Mutating a minibinder against endoribonuclease YbeY

The target is the bacterial endoribonuclease YbeY.

Target sequence: MPVLLRSEIKHLPVTPAWMKKTAAALLRHAGRKHGELSILLVDDSRMTELNSTYRGMAGPTNVLSFPMAAEPVATAPQLLGDIVISVETATREAADCGRTVEDYLCILLVHGLVHLLGYDHERGAEDAAAMTAMEKELLCKISAAKVLAPLSE

Starting binder sequence: SAEENMRAYEALRQAWRRYRRNGDEAREELREAYRRYRALGLPPSGPSLSDEEWREVERIAGVAQ

Modelled complex:
Amino acid sequence: MPVLLRSEIKHLPVTPAWMKKTAAALLRHAGRKHGELSILLVDDSRMTELNSTYRGMAGPTNVLSFPMAAEPVATAPQLLGDIVISVETATREAADCGRTVEDYLCILLVHGLVHLLGYDHERGAEDAAAMTAMEKELLCKISAAKVLAPLSE
Amino acid sequence: SAEENMRAYEALRQAWRRYRRNGDEAREELREAYRRYRALGLPPSGPSLSDEEWREVERIAGVAQ
Repeated sequence: MPVLLRSEIKHLPVTPAWMKKTAAALLRHAGRKHGELSILLVDDSRMTELNSTYRGMAGPTNVLSFPMAAEPVATAPQLLGDIVISVETATREAADCGRTVEDYLCILLVHGLVHLLGYDHERGAEDAAAMTAMEKELLCKISAAKVLAPLSE
Repeated sequence: SAEENMRAYEALRQAWRRYRRNGDEAREELREAYRRYRALGLPPSGPSLSDEEWREVERIAGVAQ
């Protein structure tokens, strides 16, 4: 299965099926339909722990990515890594910017996936533009008649 | 450091994934990755593994008892 979804929270603002379908579509559009992606949905408390432990930063954040190094020759589907989303932070930020939670979760999923695809490791202004372009392309492809503004950060 | 923590976590994820595919032939890799992970003071929790999987890693790695 290309998408593993787990949740540590009881009251999700979206269905698990919707999230898995959306993530699988993003993988296909990114040319990674045979890749694997792990998604974990958490609260702010759990995100604060992960952000401190693995990024050295205080407080929660909306999304964290945990990349997996690509194998030159793979004997199994490649795990791209993990995307962790704080549903509590995502819900607040969606409300603050006037977006539905679904739209905002798509933005966060795209942002997390683009990091897993390695755009961050080619640092510089050219890499930032390429990341933004990839984010816009993926968001466009999952929004059938609507183009969403990507997160710039 | 957070960078060391991330590398140890990545190594553990990879070792666990290989163990699930290959069984005992990957057991020593899993034991070593888990040893290094715990030596950094990191808890048996993380985004890729369920609580049940973390308990299974502990049983297989032989360090919890």

All structures and binding effects here are computed, and would need experiments to confirm them.

Q: What does A2F, in the binder's first helix, do?

A: It comes out behind in the prediction, so the starting sequence remains the working design. Ala2 rests against the target's Tyr54 and Arg55. Phenylalanine keeps Arg55 but trades Tyr54 for Gly56, suggesting that a large ring cannot settle where the methyl group fits.

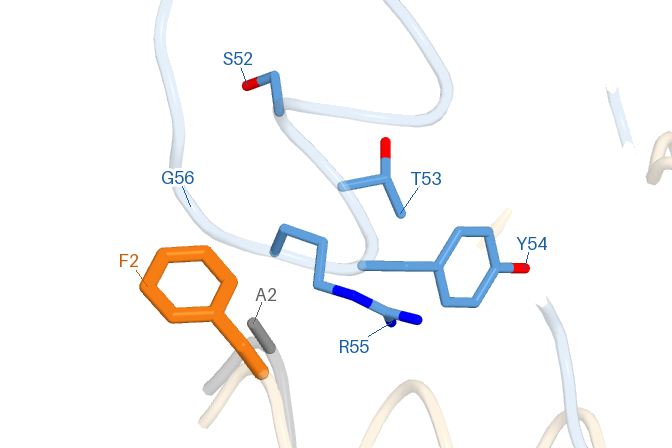
A2F beside target Tyr54, Arg55 and Gly56, with the old side chain gray, the new one orange and target residues blue. In every panel, a dashed line is a polar contact in that particular model; only those that persist from model to model count as bonds in the text.

Q: How does E10A, further along that helix, fare?

A: It is predicted to be tolerated, without gain, and is not kept. Glu10 hydrogen-bonds to the backbone of target Ala69, whereas alanine only grazes Pro67 and Ala69. That bond appears dispensable.

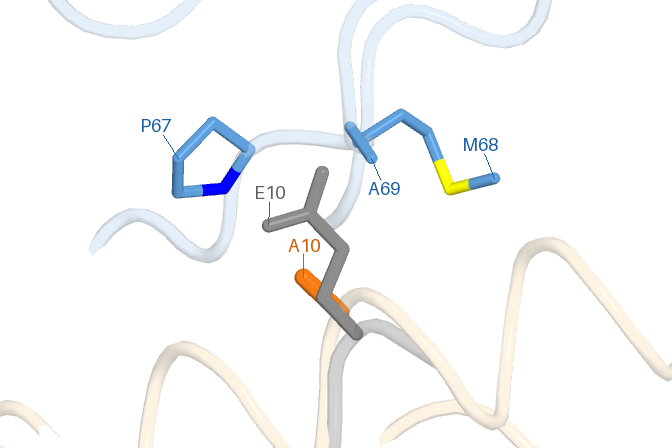
E10A with target Pro67, Met68 and Ala69.

Q: What about A11E, next door?

A: The prediction hardly moves, and Ala11 stays. Neither side chain makes lasting contact with the target, so the added charge probably has no partner there.

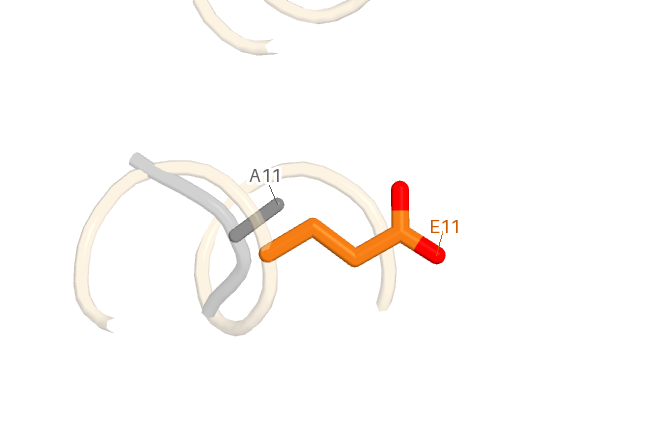
A11E, with no target residue near enough to draw.

Q: What follows from S45Y, in the binder's loop?

A: The result is a poorer predicted binder. Ser45 skims the target's Arg46, Glu49 and Tyr54, while tyrosine lies against Arg46 and Leu50 and hydrogen-bonds to Glu49. These closer contacts do not explain the decline.

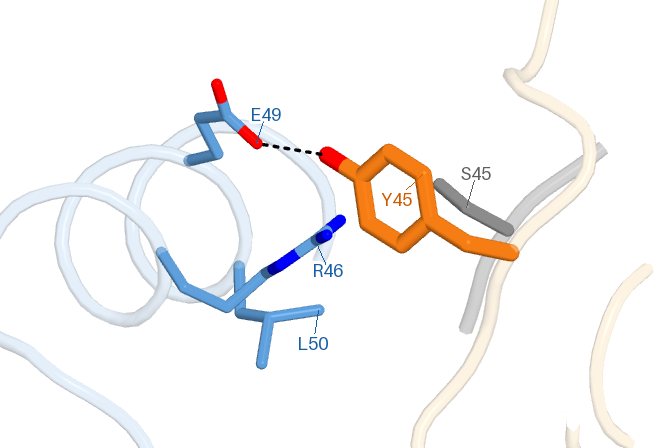
S45Y with target Arg46, Glu49 and Leu50.

Q: How does the loop respond to P47A?

A: This mutation is predicted to be severely damaging. Pro47 sits against the target's Phe66 and Val84, and its backbone hydrogen-bonds to Arg6. Alanine retains only Phe66. The proline ring probably both covers this hydrophobic patch and restrains the loop.

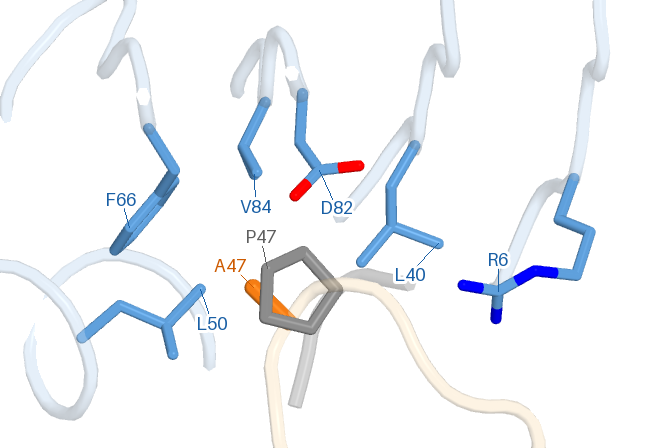
P47A with target Arg6, Phe66 and Val84.

Q: And L49A, in the same loop?

A: It comes out ahead in the prediction and becomes the working design. Leu49 only brushes the target's Arg6, but alanine nestles against Leu4, Leu5 and Ser38 and makes backbone hydrogen bonds to Arg6 and Ser38. The smaller side chain plausibly lets the main chain approach the target's strands.

The effects spread. Binder Tyr9 gains contact with target Met68 and Asp82, while binder Pro47 loses its Arg6 bond and its contact with Val84.

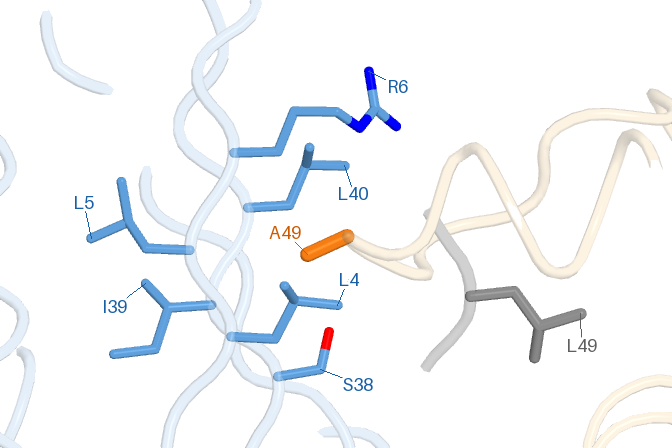
L49A, with the old binder laid onto the new pose, beside target Leu4, Leu5, Arg6 and Ser38.

Q: What happens when G46Q gives a loop glycine a side chain?

A: The model finds little difference, so Gly46 stays. Its backbone hydrogen bond to target Arg46 is lost, and glutamine makes only glancing contact. Binder Pro47 regains its bond to target Arg6, which may compensate.

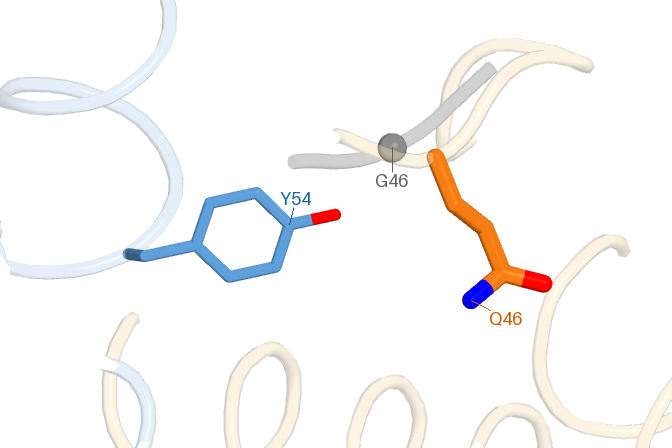
G46Q with target Tyr54.

Q: Does S50M, further along the loop, matter?

A: It is predicted to be neutral and is set aside. Methionine leans on the target's Leu4, which serine scarcely reaches, but binder Asp51 loses a salt bridge to target Arg6. The gain and loss may cancel.

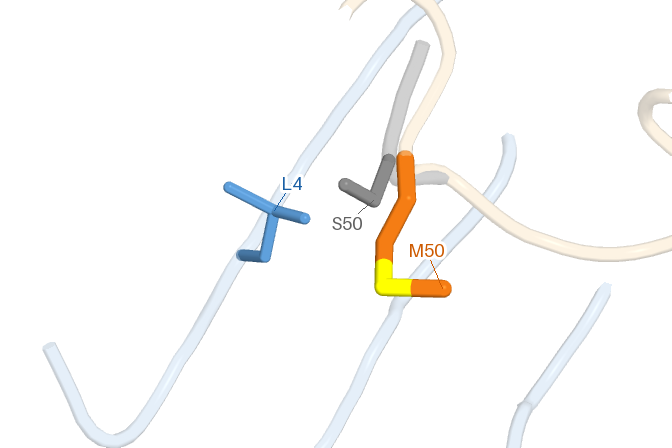
S50M with target Leu4.

Q: What does Y37G do in the binder's second helix?

A: The design is less likely to bind, by the model. Tyr37 hydrogen-bonds to the target's Tyr54, and glycine offers nothing in its place. Glycine may also loosen the helix.

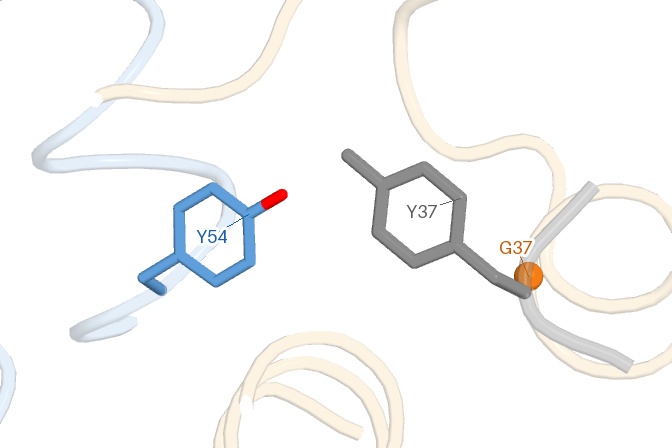
Y37G with target Tyr54.

Q: Back in the loop, how does S48G fare?

A: It is predicted to be advantageous and joins L49A in the working design. Ser48 has a backbone hydrogen bond to the target's Arg6, while glycine only brushes Arg6, Ser38 and Asp82. However, binder Pro47 recovers its own Arg6 bond and its contact with target Val84. Glycine's flexibility may let the neighbouring proline seat itself better.

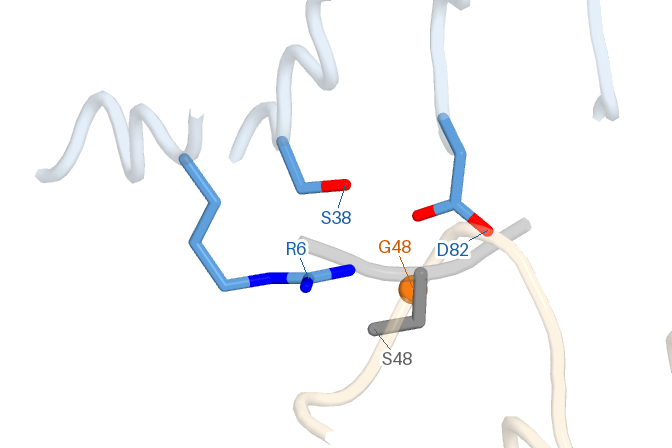
S48G with target Arg6, Ser38 and Asp82.

Q: What comes of exchanging rings with Y9H, in the first helix?

A: It falls behind in the prediction. Tyr9 spans the target's Tyr54, Phe66 and Met68 and hydrogen-bonds to Asp82. Histidine keeps only Tyr54, and is probably too short and polar to bridge this largely hydrophobic surface.

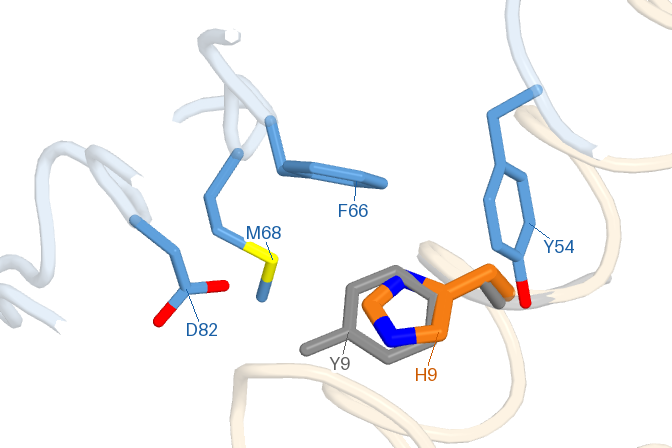
Y9H with target Tyr54, Phe66, Met68 and Asp82.

Q: How does the round with A2W turn out?

A: It yields a poorer predicted binder. Tryptophan preserves alanine's contacts with target Tyr54 and Arg55 and adds Gly56. Losing Tyr54 therefore cannot explain both aromatic results at this position, and bulk is the likelier shared problem.

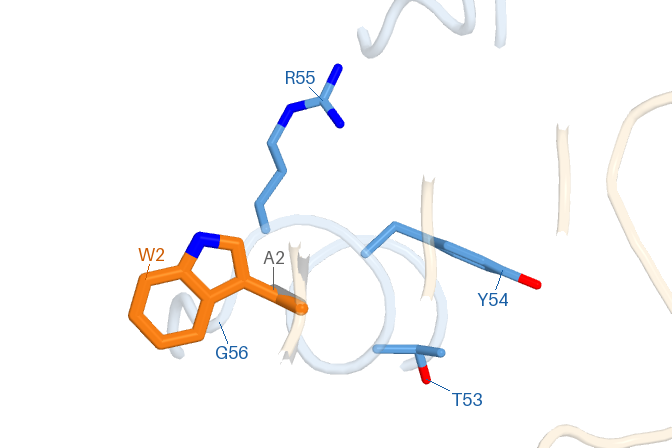
A2W with target Tyr54, Arg55 and Gly56.

Q: And A2P at the same position?

A: Proline is predicted to be tolerated, though Ala2 is retained. It touches target Tyr54, Arg55 and Gly56, just as tryptophan does, which supports the idea that size matters here. Proline is also usually easy to accommodate at the start of a helix.

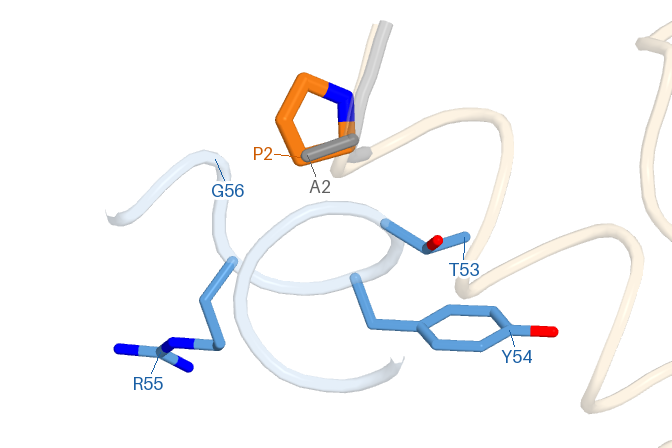
A2P with target Tyr54, Arg55 and Gly56.

Q: What is the effect of S50W in the loop?

A: The model rates binding as less likely. Serine grazes the target's Arg6, and tryptophan merely grazes Leu4. Although the loop gains hydrogen bonds to target Arg46, binder Pro47 and Ala49 both lose theirs to Arg6. The rigid ring may displace the loop in a way flexible methionine does not.

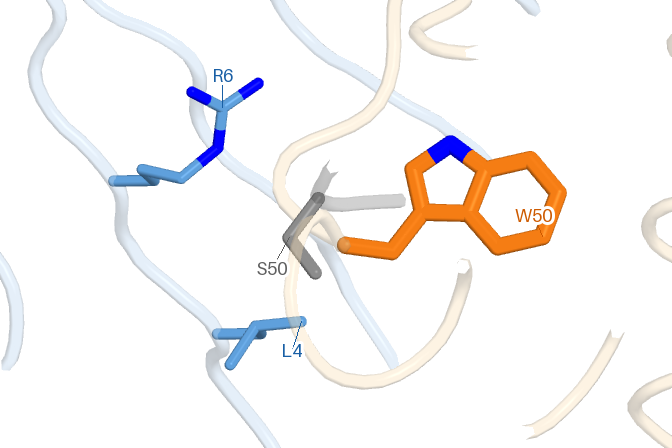
S50W with target Leu4 and Arg6.

Q: What does Y9N do in the first helix?

A: It is predicted to be damaging. Like histidine, asparagine holds on to target Tyr54 but gives up Phe66, Met68 and the Asp82 hydrogen bond. Both results point to a need for tyrosine's reach.

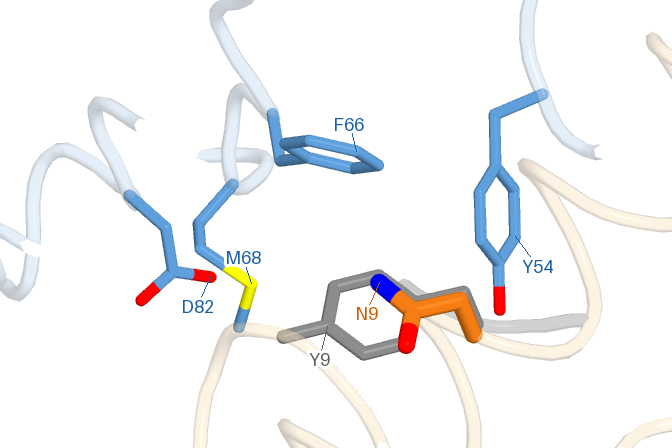
Y9N with target Tyr54, Phe66, Met68 and Asp82.

Q: How does E10Y compare with the working design?

A: It comes out behind in the prediction. Glu10 touches target Met68 and bonds to the Ala69 backbone, whereas tyrosine moves onto Phe66 and Pro67 and bonds to the Pro67 backbone. Binder Tyr9 also loses contact with Met68. Since alanine is tolerated in an earlier round, crowding by the ring seems a likelier cause than the missing glutamate.

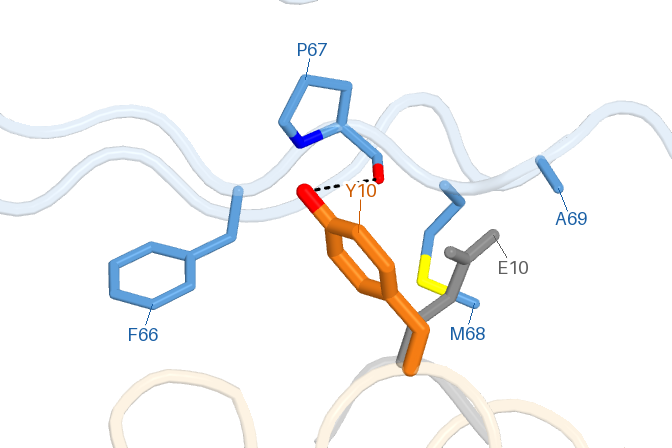
E10Y with target Phe66, Pro67, Met68 and Ala69.

Q: What happens with G46M in the loop?

A: This gives a better predicted binder, which becomes the working design. Glycine lightly touches the target's Arg6 and Arg46, and methionine only skims Arg6, so direct contact explains little. Elsewhere, binder Pro47 gains contact with target Leu50, and binder Arg13 packs against target Asp82. The benefit may be indirect. Glutamine's neutral result predates S48G, so the two are not strictly comparable.

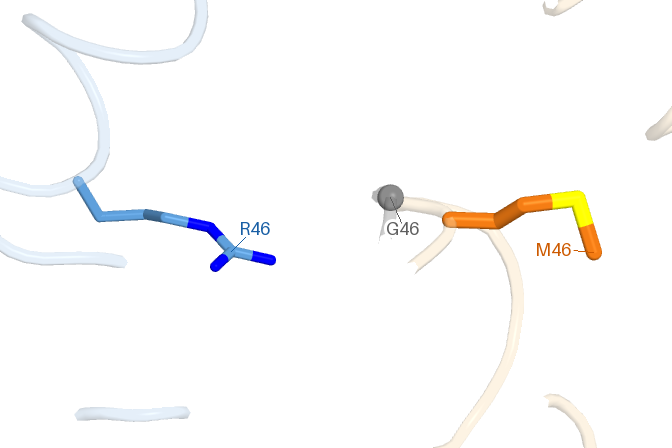
G46M with target Arg46.

Q: What does R13Y, in the first helix, change?

A: The design becomes less likely to bind, by the model. Both side chains lie against the target's Met68 and Leu79, but only arginine forms a salt bridge with Asp82. Losing that charge pairing is the probable cost, and Arg13 stays.

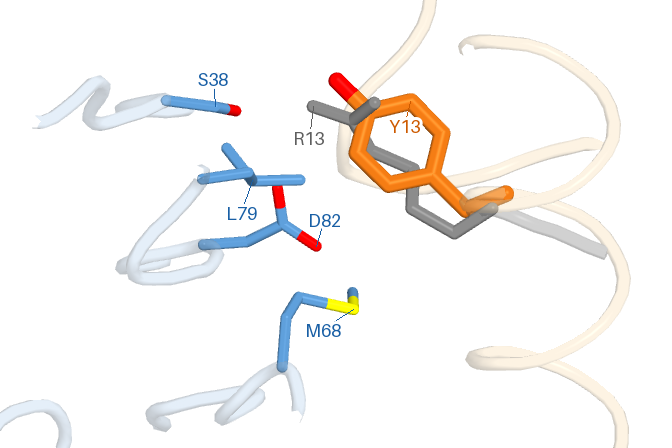
R13Y with target Met68, Leu79 and Asp82.

The best design overall carries G46M, S48G and L49A. It comes out far ahead of the start in the prediction, with a confidently modelled interface.

Final binder sequence: SAEENMRAYEALRQAWRRYRRNGDEAREELREAYRRYRALGLPPSMPGASDEEWREVERIAGVAQ

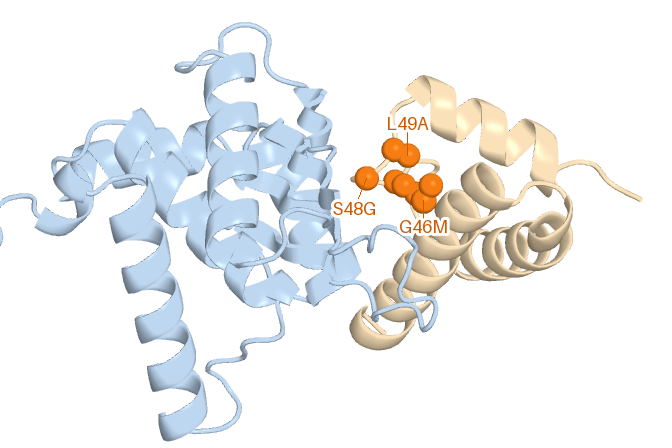
The final complex, with the target pale blue, the binder pale orange and side chains that differ from the start as orange spheres.

Against YbeY, the predictions favor a binder helix that covers the target's Tyr54, Phe66 and Met68 and engages Asp82. That calls for tyrosine's long ring and hydroxyl at binder position 9 and arginine's positive charge at 13, supported by Tyr37 from the second helix. Binder Arg17 and Arg18 form modelled salt bridges with target Glu36 and Glu71, though no round tests them.

In the binder's loop, the predictions favor methionine at 46, proline at 47, glycine at 48 and alanine at 49, an arrangement that offers backbone hydrogen bonds to target Arg6. They disfavor large aromatics at binder positions 2, 10, 45 and 50, even where these add contact, as well as shortening Tyr9 or Tyr37 and, most strongly, swapping Pro47 for alanine.